This site asks a binder to cover exposed aromatic and aliphatic side chains on the target's helices while accommodating the lysines, acids and amides around them. Burying the oily groups is favorable, but burying a polar neighbor without a partner is costly. The target is a P27 family phage terminase small subunit from Peptoniphilaceae, possibly a single domain of it, and the binder is an 84-residue helical miniprotein. All structures here are models, and the binding effects estimated from them have not been tested experimentally.

Target sequence: MAKLKKETRIKKFIEKLKSFCKDLSEDEETLAMALIEEIAFMKITMEDLKEEVNLNGVITEMTQGEYSISRENPALKSYNTTVQRYNASIKQLDEFLNKNTDINNDEEDRLKSFLVKK

Starting binder: MSGDAFYNLLLALRRGDVSRSDVMEFLRALGYDSEDDADEFLAAVRAVEDGEISLRELRSYALKLVVYGADPDLFDDMLRRVRQ

The predicted pose of the binder on its target:
């Protein structure tokens, strides 16, 4: 089916993210799951907003008397705002997970260097 | 099914026997089916086995694939710039 219920889509995305929490303590997992639930909600919201923009375009025509006036699609603004919050929440989750494995700048630099070599 | 994808990869890593098939199964669960993505991710897995990067670094990379990979516009623009 091309489109599932919103609740099901959210649950499926949460399940993808739960695997990253297996080694956390019970308290740590509770905190991570709260963030994961918000991330999943934003992900599905972004998908719906993007679909609306794809259907109606980034510029919509609004009738103002005789002529149409072009204006930014409100869903695009909402999408961009949600993307910013999504990215921030992803960074928070990644940082939360990383605190439990002690990583330093040299390790991050090595990963970036490795990925660039491709 | 997809909720166990990264965990199954971790189990294979602990056994020391990650195959290309294991990587393909993981990536397919995330919605990727590119040979180039599989080769790139397998190289990262091998780097973990060789001690070049940590398991934490692989997890961070896998997390980014999950959260950005299902949206091609977001993934292409944001993740590619992060990799630079």
């Amino acid at each position: 089916m091309a489109k599932l219920k919103k609740e099901t889509r959210i649950k499926k995305f949460i399940e993808k993210l739960k695997s990253f929490c297996k080694d956390l303590s019970e308290d740590e997992e509770t905190l991570a799951m709260a963030l994961i639930e918000e991330i999943a909600f934003m992900k599905i919201t972004m998908e719906d907003l993007k679909e609306e923009v794809n259907l109606n375009g980034v510029i919509t025509e609004m009738t103002q008397g005789e002529y149409s006036i072009s204006r930014e699609n409100p869903a695009l603004k909402s999408y961009n705002t949600t993307v910013q919050r999504y990215n921030a929440s992803i960074k928070q989750l990644d940082e939360f997970l990383n605190k439990n494995t002690d990583i330093n700048n040299d390790e991050e630099d090595r990963l970036k260097s490795f990925l660039v070599k491709k | 099914m997809s909720g166990d994808a990264f965990y199954n990869l971790l189990l294979a890593l602990r056994r020391g026997d990650v195959s290309r098939s294991d990587v393909m199964e993981f990536l397919r669960a995330l919605g990727y089916d590119s040979e180039d993505d599989a080769d790139e991710f397998l190289a990262a897995v091998r780097a973990v086995e060789d001690g070049e990067i940590s398991l934490r670094e692989l997890r961070s990379y896998a997390l980014k694939l999950v959260v950005y990979g299902a949206d091609p516009d977001l993934f292409d623009d944001m993740l590619r710039r992060v990799r630079q």

Edits are always to the binder. Each variant is compared with the baseline, the best design up to that point.

## Variant 1

Glutamate 40, which forms a salt bridge with target Lys118, changes to glutamine, and alanine 62, which rests on target Phe20, to methionine. Computed binding hardly moves, so the baseline stays. Gln40 has no lasting contact, while Met62 still meets Phe20. The binder shifts, and its Asp71 leaves target Lys50 and Tyr79. The Lys118 salt bridge appears dispensable, unless methionine offsets its loss.

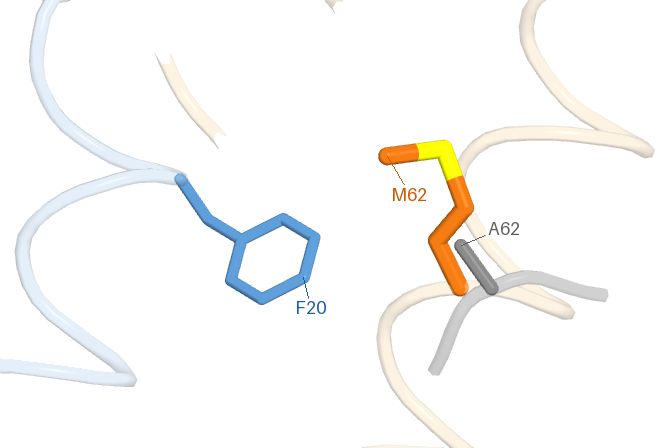
Alanine 62 to methionine beside target Phe20, with the old binder laid onto the new pose, the old side chain gray, the new one orange and the target's residues blue. Throughout, dashed lines are the polar contacts of just the one model drawn; the description keeps to bonds found in a majority of the models.

## Variant 2

The edits are phenylalanine 6 to valine and leucine 74 to methionine. Phe6 lies against target Phe20, and Leu74 grazes target Met46, Tyr79 and Val83. The variant ranks about level and is set aside. Val6 touches Ser19 and Phe20, and binder Leu10 joins it on Phe20, perhaps compensating for the smaller side chain. Met74 makes no consistent contact.

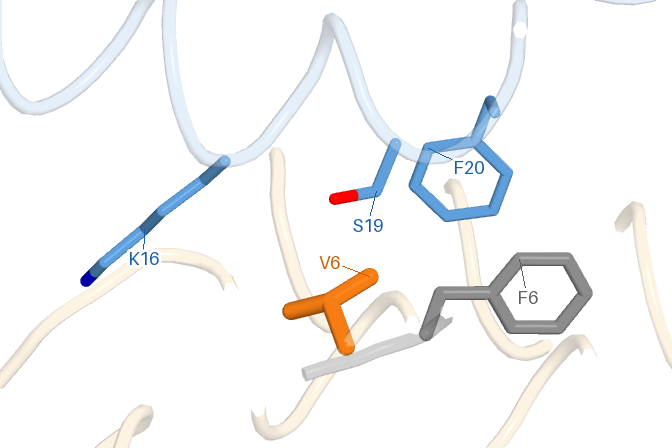
Phenylalanine 6 to valine, with target Lys16, Ser19 and Phe20.

## Variant 3

This variant changes phenylalanine 6 to tyrosine, serine 54 to threonine, arginine 56 to lysine and tyrosine 68 to proline. Phe6 contacts target Phe20, and Ser54 brushes Glu107. Arg56 lies along target Asn98, Thr101 and Ile103, while Tyr68 covers Tyr86, Asn87 and Ile90 and hydrogen bonds to Asn87.

Computed binding goes down sharply, and the edits are dropped. The model cannot place the binder reliably. Proline is a plausible cause, since it removes a broad aromatic contact and may distort helix 4, but its effect is not isolated.

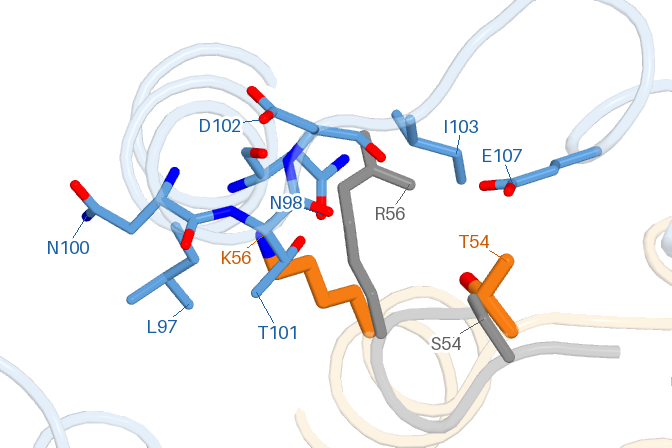
Arginine 56 to lysine and serine 54 to threonine, laid onto the earlier pose, with target Leu97, Asn98, Thr101, Ile103 and Glu107.

## Variant 4

Glutamate 52, a loop residue lightly touching target Arg110 and Phe114, becomes lysine. The variant is predicted to bind better and becomes the baseline. Lys52 has no persistent partner, the binder repositions, and its Asp71 loses target Lys50 and Tyr79. These contacts do not explain the gain, though a longer-range effect of reversing the charge is possible.

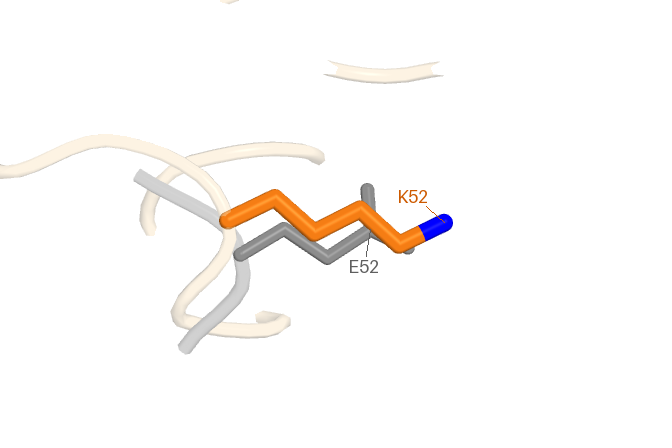
Glutamate 52 to lysine, with the old binder laid onto the new pose and no target residue close enough to draw.

## Variant 5

Lysine 64, on helix 4 without a regular target contact, is edited to tyrosine. The ranking is essentially unchanged, and lysine stays. In a shifted pose, Tyr64 lies against target Ile90 and Asp94 and hydrogen bonds to Asp94. The new bond may only repay the cost of stripping water from that carboxylate.

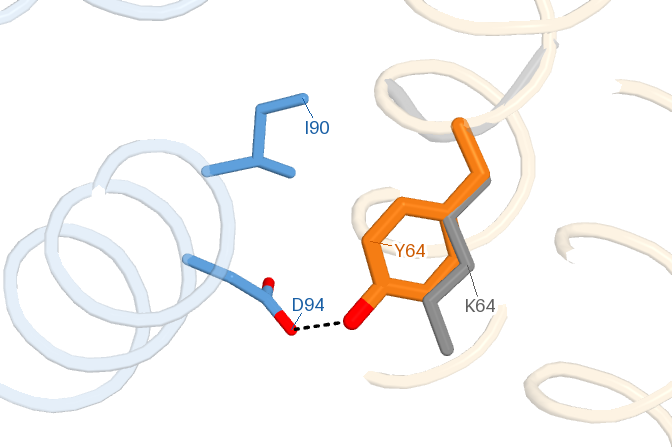
Lysine 64 to tyrosine, with target Ile90 and Asp94.

## Variant 6

Glycine 3 changes to alanine at the start of helix 1, where it skims target Glu15, Lys18, Ser19 and Lys22. No real change in affinity is expected, and the baseline stands. Ala3 hydrogen bonds to Ser19 through its backbone, while binder Phe6 loses target Ile103, possibly an even trade.

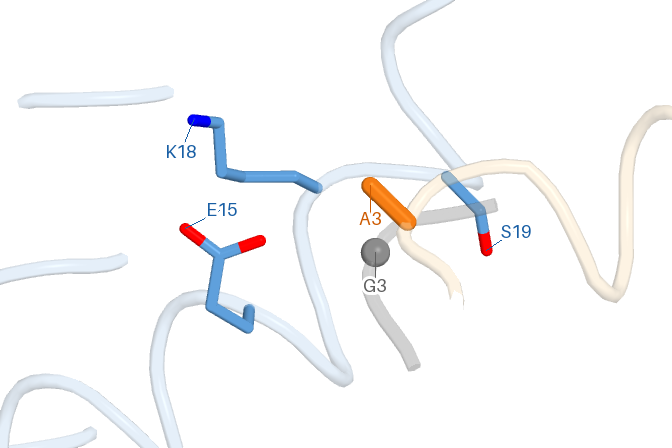
Glycine 3 to alanine, with target Glu15, Lys18 and Ser19.

## Variant 7

Aspartate 4, salt-bridged to target Lys22, becomes glutamate, and leucine 63, seated on target Phe20 and Asp94, becomes tyrosine. The pair ranks about the same and is not kept. Glu4 loses the salt bridge. Tyr63 extends to target Leu17, Ile90 and Leu93 and hydrogen bonds to the Ile90 backbone, but binder Ser60 loses its bond to Asp94. A larger ring evidently fits, though the losses may cancel its gains.

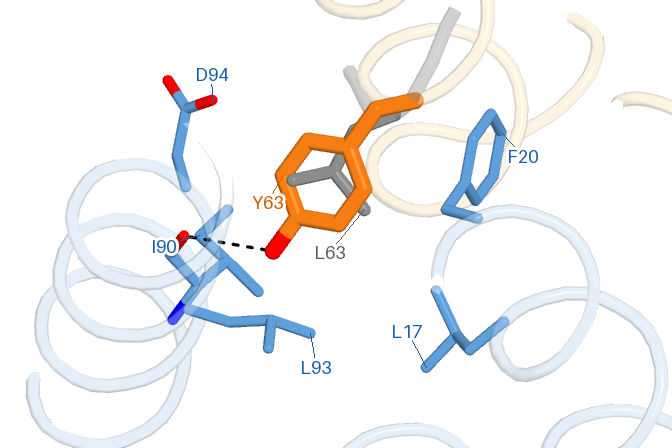
Leucine 63 to tyrosine, with target Leu17, Phe20, Ile90, Leu93 and Asp94.

## Variant 8

Here tyrosine 7 goes to proline and valine 67 to alanine. Tyr7 leans on target Lys22, while Val67 contacts Phe13 and Ile90 and bonds to Tyr86 through its backbone. Computed binding goes up, and both edits enter the baseline.

Pro7 sits against target Ser19 and Lys22. Ala67 nestles against Tyr86 and Ile90, and its backbone now bonds to target Lys43 as well as Tyr86. Smaller side chains may let the helices approach more closely, but the edits cannot be credited separately.

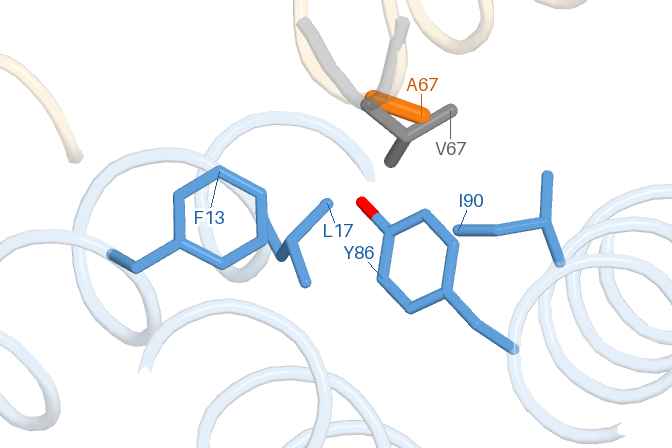
Valine 67 to alanine, with target Phe13, Leu17, Tyr86 and Ile90.

## Variant 9

Glycine 3 to alanine is paired with arginine 14 to lysine. Gly3 is loosely adjacent to target Glu15, Lys18, Ser19 and Lys22, and Arg14 has no stable partner. Predicted binding holds steady, so neither edit is retained. The Ala3 backbone bonds to that of Glu15, and Lys14 grazes target Ile103, additions that seem too peripheral to matter.

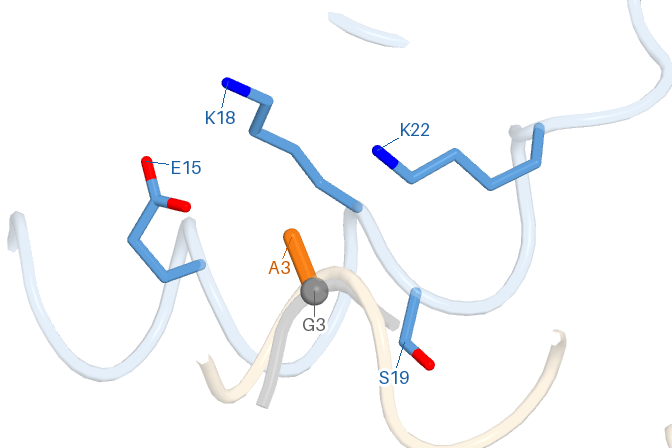
Glycine 3 to alanine, with target Glu15, Lys18, Ser19 and Lys22.

## Variant 10

Alanine 5, in glancing contact with target Ser19, changes to aspartate. The variant ranks lower, and alanine stays. Asp5 also just brushes Ser19, but binder Ser2 and Leu30 both lose their packing against target Lys16. The larger, charged side chain may disturb how the start of helix 1 settles.

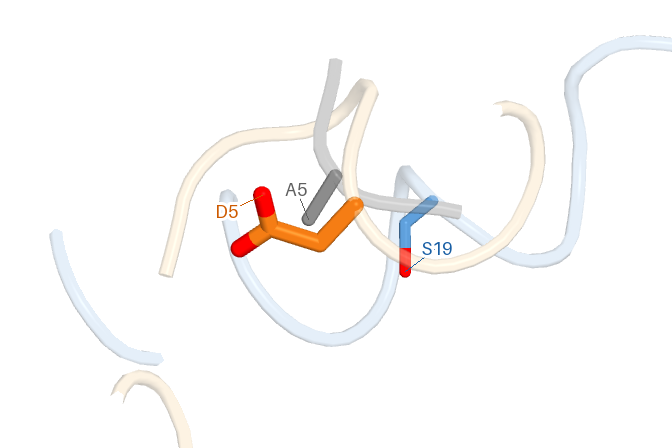
Alanine 5 to aspartate, with target Ser19.

## Variant 11

The edits are leucine 55 to serine, leucine 63 to arginine, aspartate 71 to asparagine and aspartate 73 to leucine. Leu55 grazes target Asp106, Leu63 sits on Phe20, Leu93 and Asp94, and both aspartates pair with target Lys50.

The variant is predicted to bind far worse and is discarded. No dependable arrangement of the complex emerges. Arginine would push a charge into a largely hydrophobic patch, although removing both Lys50 salt bridges could also contribute.

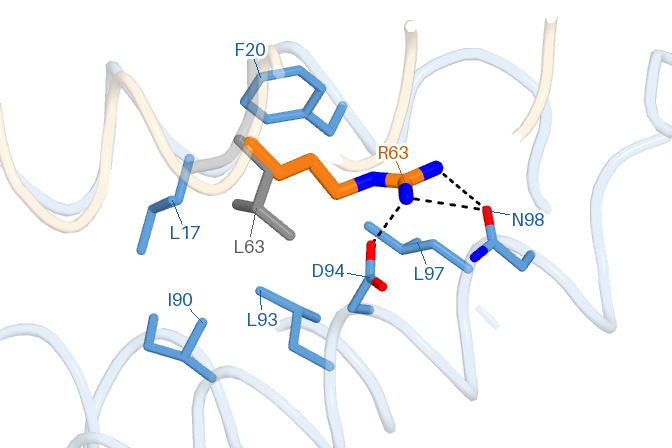
Leucine 63 to arginine, with target Leu17, Phe20, Ile90, Leu93, Asp94, Leu97 and Asn98.

## Variant 12

Glycine 3, still skimming target Glu15, Lys18, Ser19 and Lys22, changes to alanine alone on the current baseline. Computed binding stays level, and the edit is not adopted. Ala3 keeps the same light contacts, while binder Ser2 reaches Glu15 and the Ala5 backbone bonds to Ser19. The methyl group seems tolerated but of little value by itself.

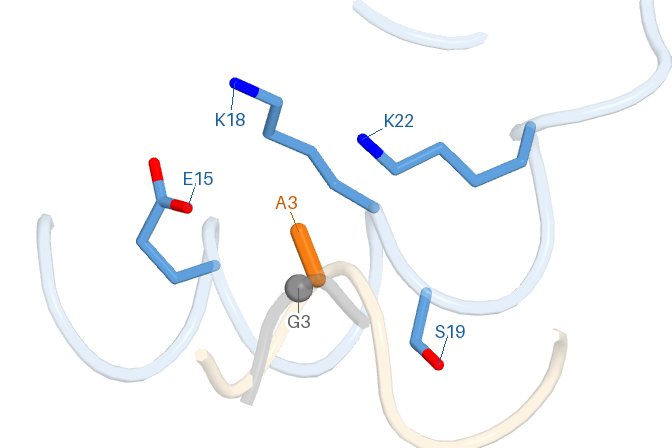
Glycine 3 to alanine among target Glu15, Lys18, Ser19 and Lys22.

## Variant 13

Serine 2 becomes threonine, leucine 30 alanine, lysine 52 arginine and leucine 74 serine. Ser2 and Leu30 both press on target Lys16, with Leu30 adding a backbone hydrogen bond. Lys52 brushes target Arg110, and Leu74 lightly meets Lys43, Met46, Tyr79 and Val83.

Together the edits are expected to reduce affinity, and the baseline is unchanged. Thr2 keeps Lys16, but Ala30 scarcely reaches it, and Arg52 and Ser74 find no lasting partners. Less cover for the lysine's hydrocarbon stem is one possible cause.

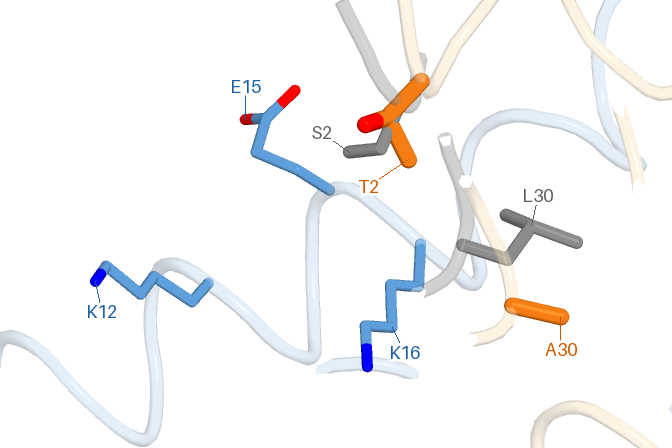
Serine 2 to threonine and leucine 30 to alanine, with target Lys12, Glu15 and Lys16.

## Variant 14

This variant takes phenylalanine 6 to leucine, glycine 31 to tryptophan, isoleucine 53 to alanine and leucine 63 to glutamate. Phe6 rests on target Ser19 and Phe20, and Leu63 on Phe20, Leu93 and Asp94. Gly31 and Ile53 graze target Lys16 and Arg110, respectively.

It ranks far lower and is dropped, with no trustworthy binding mode. Glu63 would bury an acid beside Asp94, and tryptophan may strain a loop built around glycine. Either could be responsible.

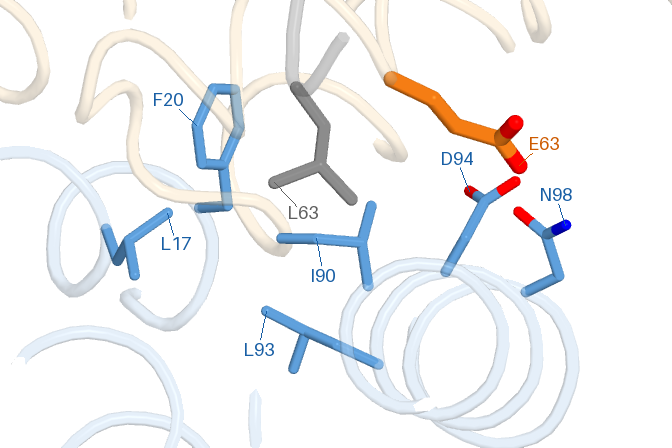
Leucine 63 to glutamate, laid onto the earlier pose, with target Leu17, Phe20, Ile90, Leu93, Asp94 and Asn98.

## Variant 15

Serine 2 and glycine 3 both become alanine, leucine 30 becomes methionine and glutamate 49 becomes arginine. Ser2 and Leu30 contact target Lys16, Gly3 skims the stretch around Ser19, and Glu49 has no regular partner. The combination is expected to enhance affinity and becomes the baseline.

Ala2 lies on target Glu15 and Lys16, the backbones of Ala2 and Ala5 bond to Ser19, and that of Ala3 bonds to Glu15. Met30 preserves the Lys16 contacts, and Arg49 grazes target Leu115. A better seated helix 1 may explain the gain, but no single edit can claim it.

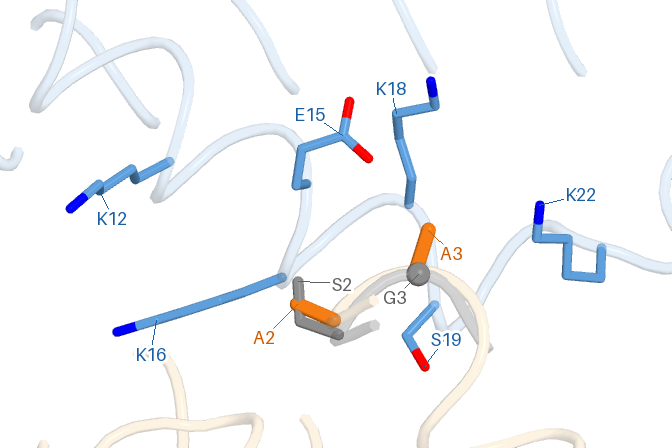
Serine 2 and glycine 3 to alanine, with target Lys12, Glu15, Lys16, Lys18, Ser19 and Lys22.

## Variant 16

Alanine 5, whose backbone now hydrogen bonds to target Ser19, changes to proline. Computed binding goes down, so alanine remains. Pro5, which lacks an amide hydrogen, only brushes Ser19, and binder Ala2 loses Glu15, Lys16 and Ser19. As with aspartate, replacing this alanine appears to unseat the tip of helix 1.

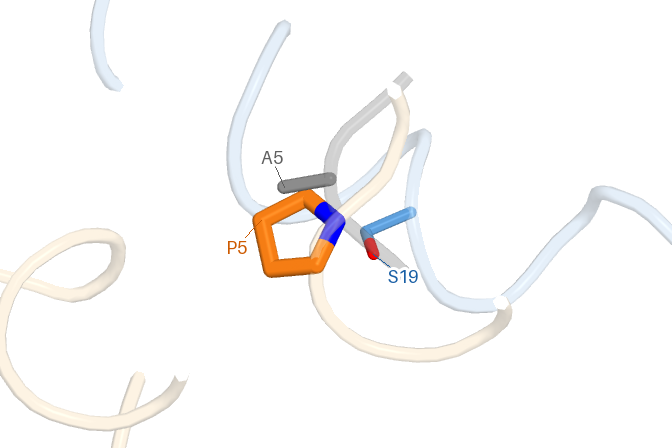
Alanine 5 to proline, with target Ser19.

## What the target wants

The best design is variant 15, which also carries the edits of variants 4 and 8. It is predicted to bind far better than the start, with a confidently modeled interface.

Final binder: MAADAFPNLLLALRRGDVSRSDVMEFLRAMGYDSEDDADEFLAAVRAVRDGKISLRELRSYALKLVAYGADPDLFDDMLRRVRQ

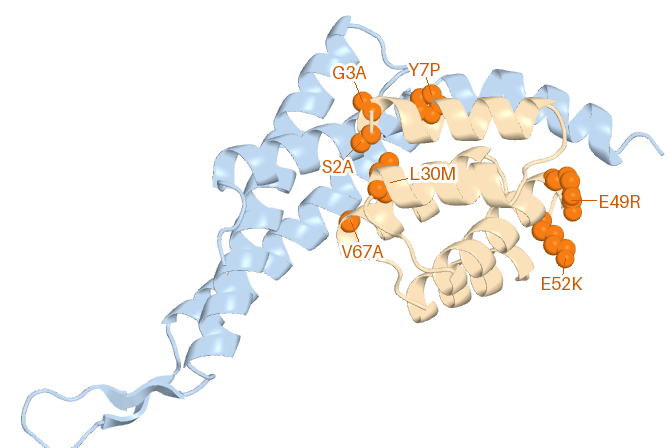
The final complex, with the target pale blue, the binder pale orange and side chains that differ from the start as orange spheres.

The predictions favor a hydrophobic center on target Phe20, covered by binder Phe6, Ala62, Leu63 and Val66. Binder Ala67 and Tyr68 extend it over target Tyr86 and Ile90, pairing a small side chain with an aromatic one that bonds to Asn87. At the polar rim, binder Arg56, Arg59 and Ser60 supply hydrogen bonds to target Asn98, Thr101 and Asp94.

Near target Glu15, Lys16 and Ser19, the models favor compact residues that allow backbone hydrogen bonds: alanine at binder positions 2, 3 and 5, with proline at 7. Position 30 appears to suit leucine or methionine against Lys16, and lysine is preferred to glutamate at 52, for unclear reasons.

The predictions argue most directly against aspartate or proline at position 5. A charge at 63, proline at 68 and alanine at 30 also look risky, though each appears only alongside other edits.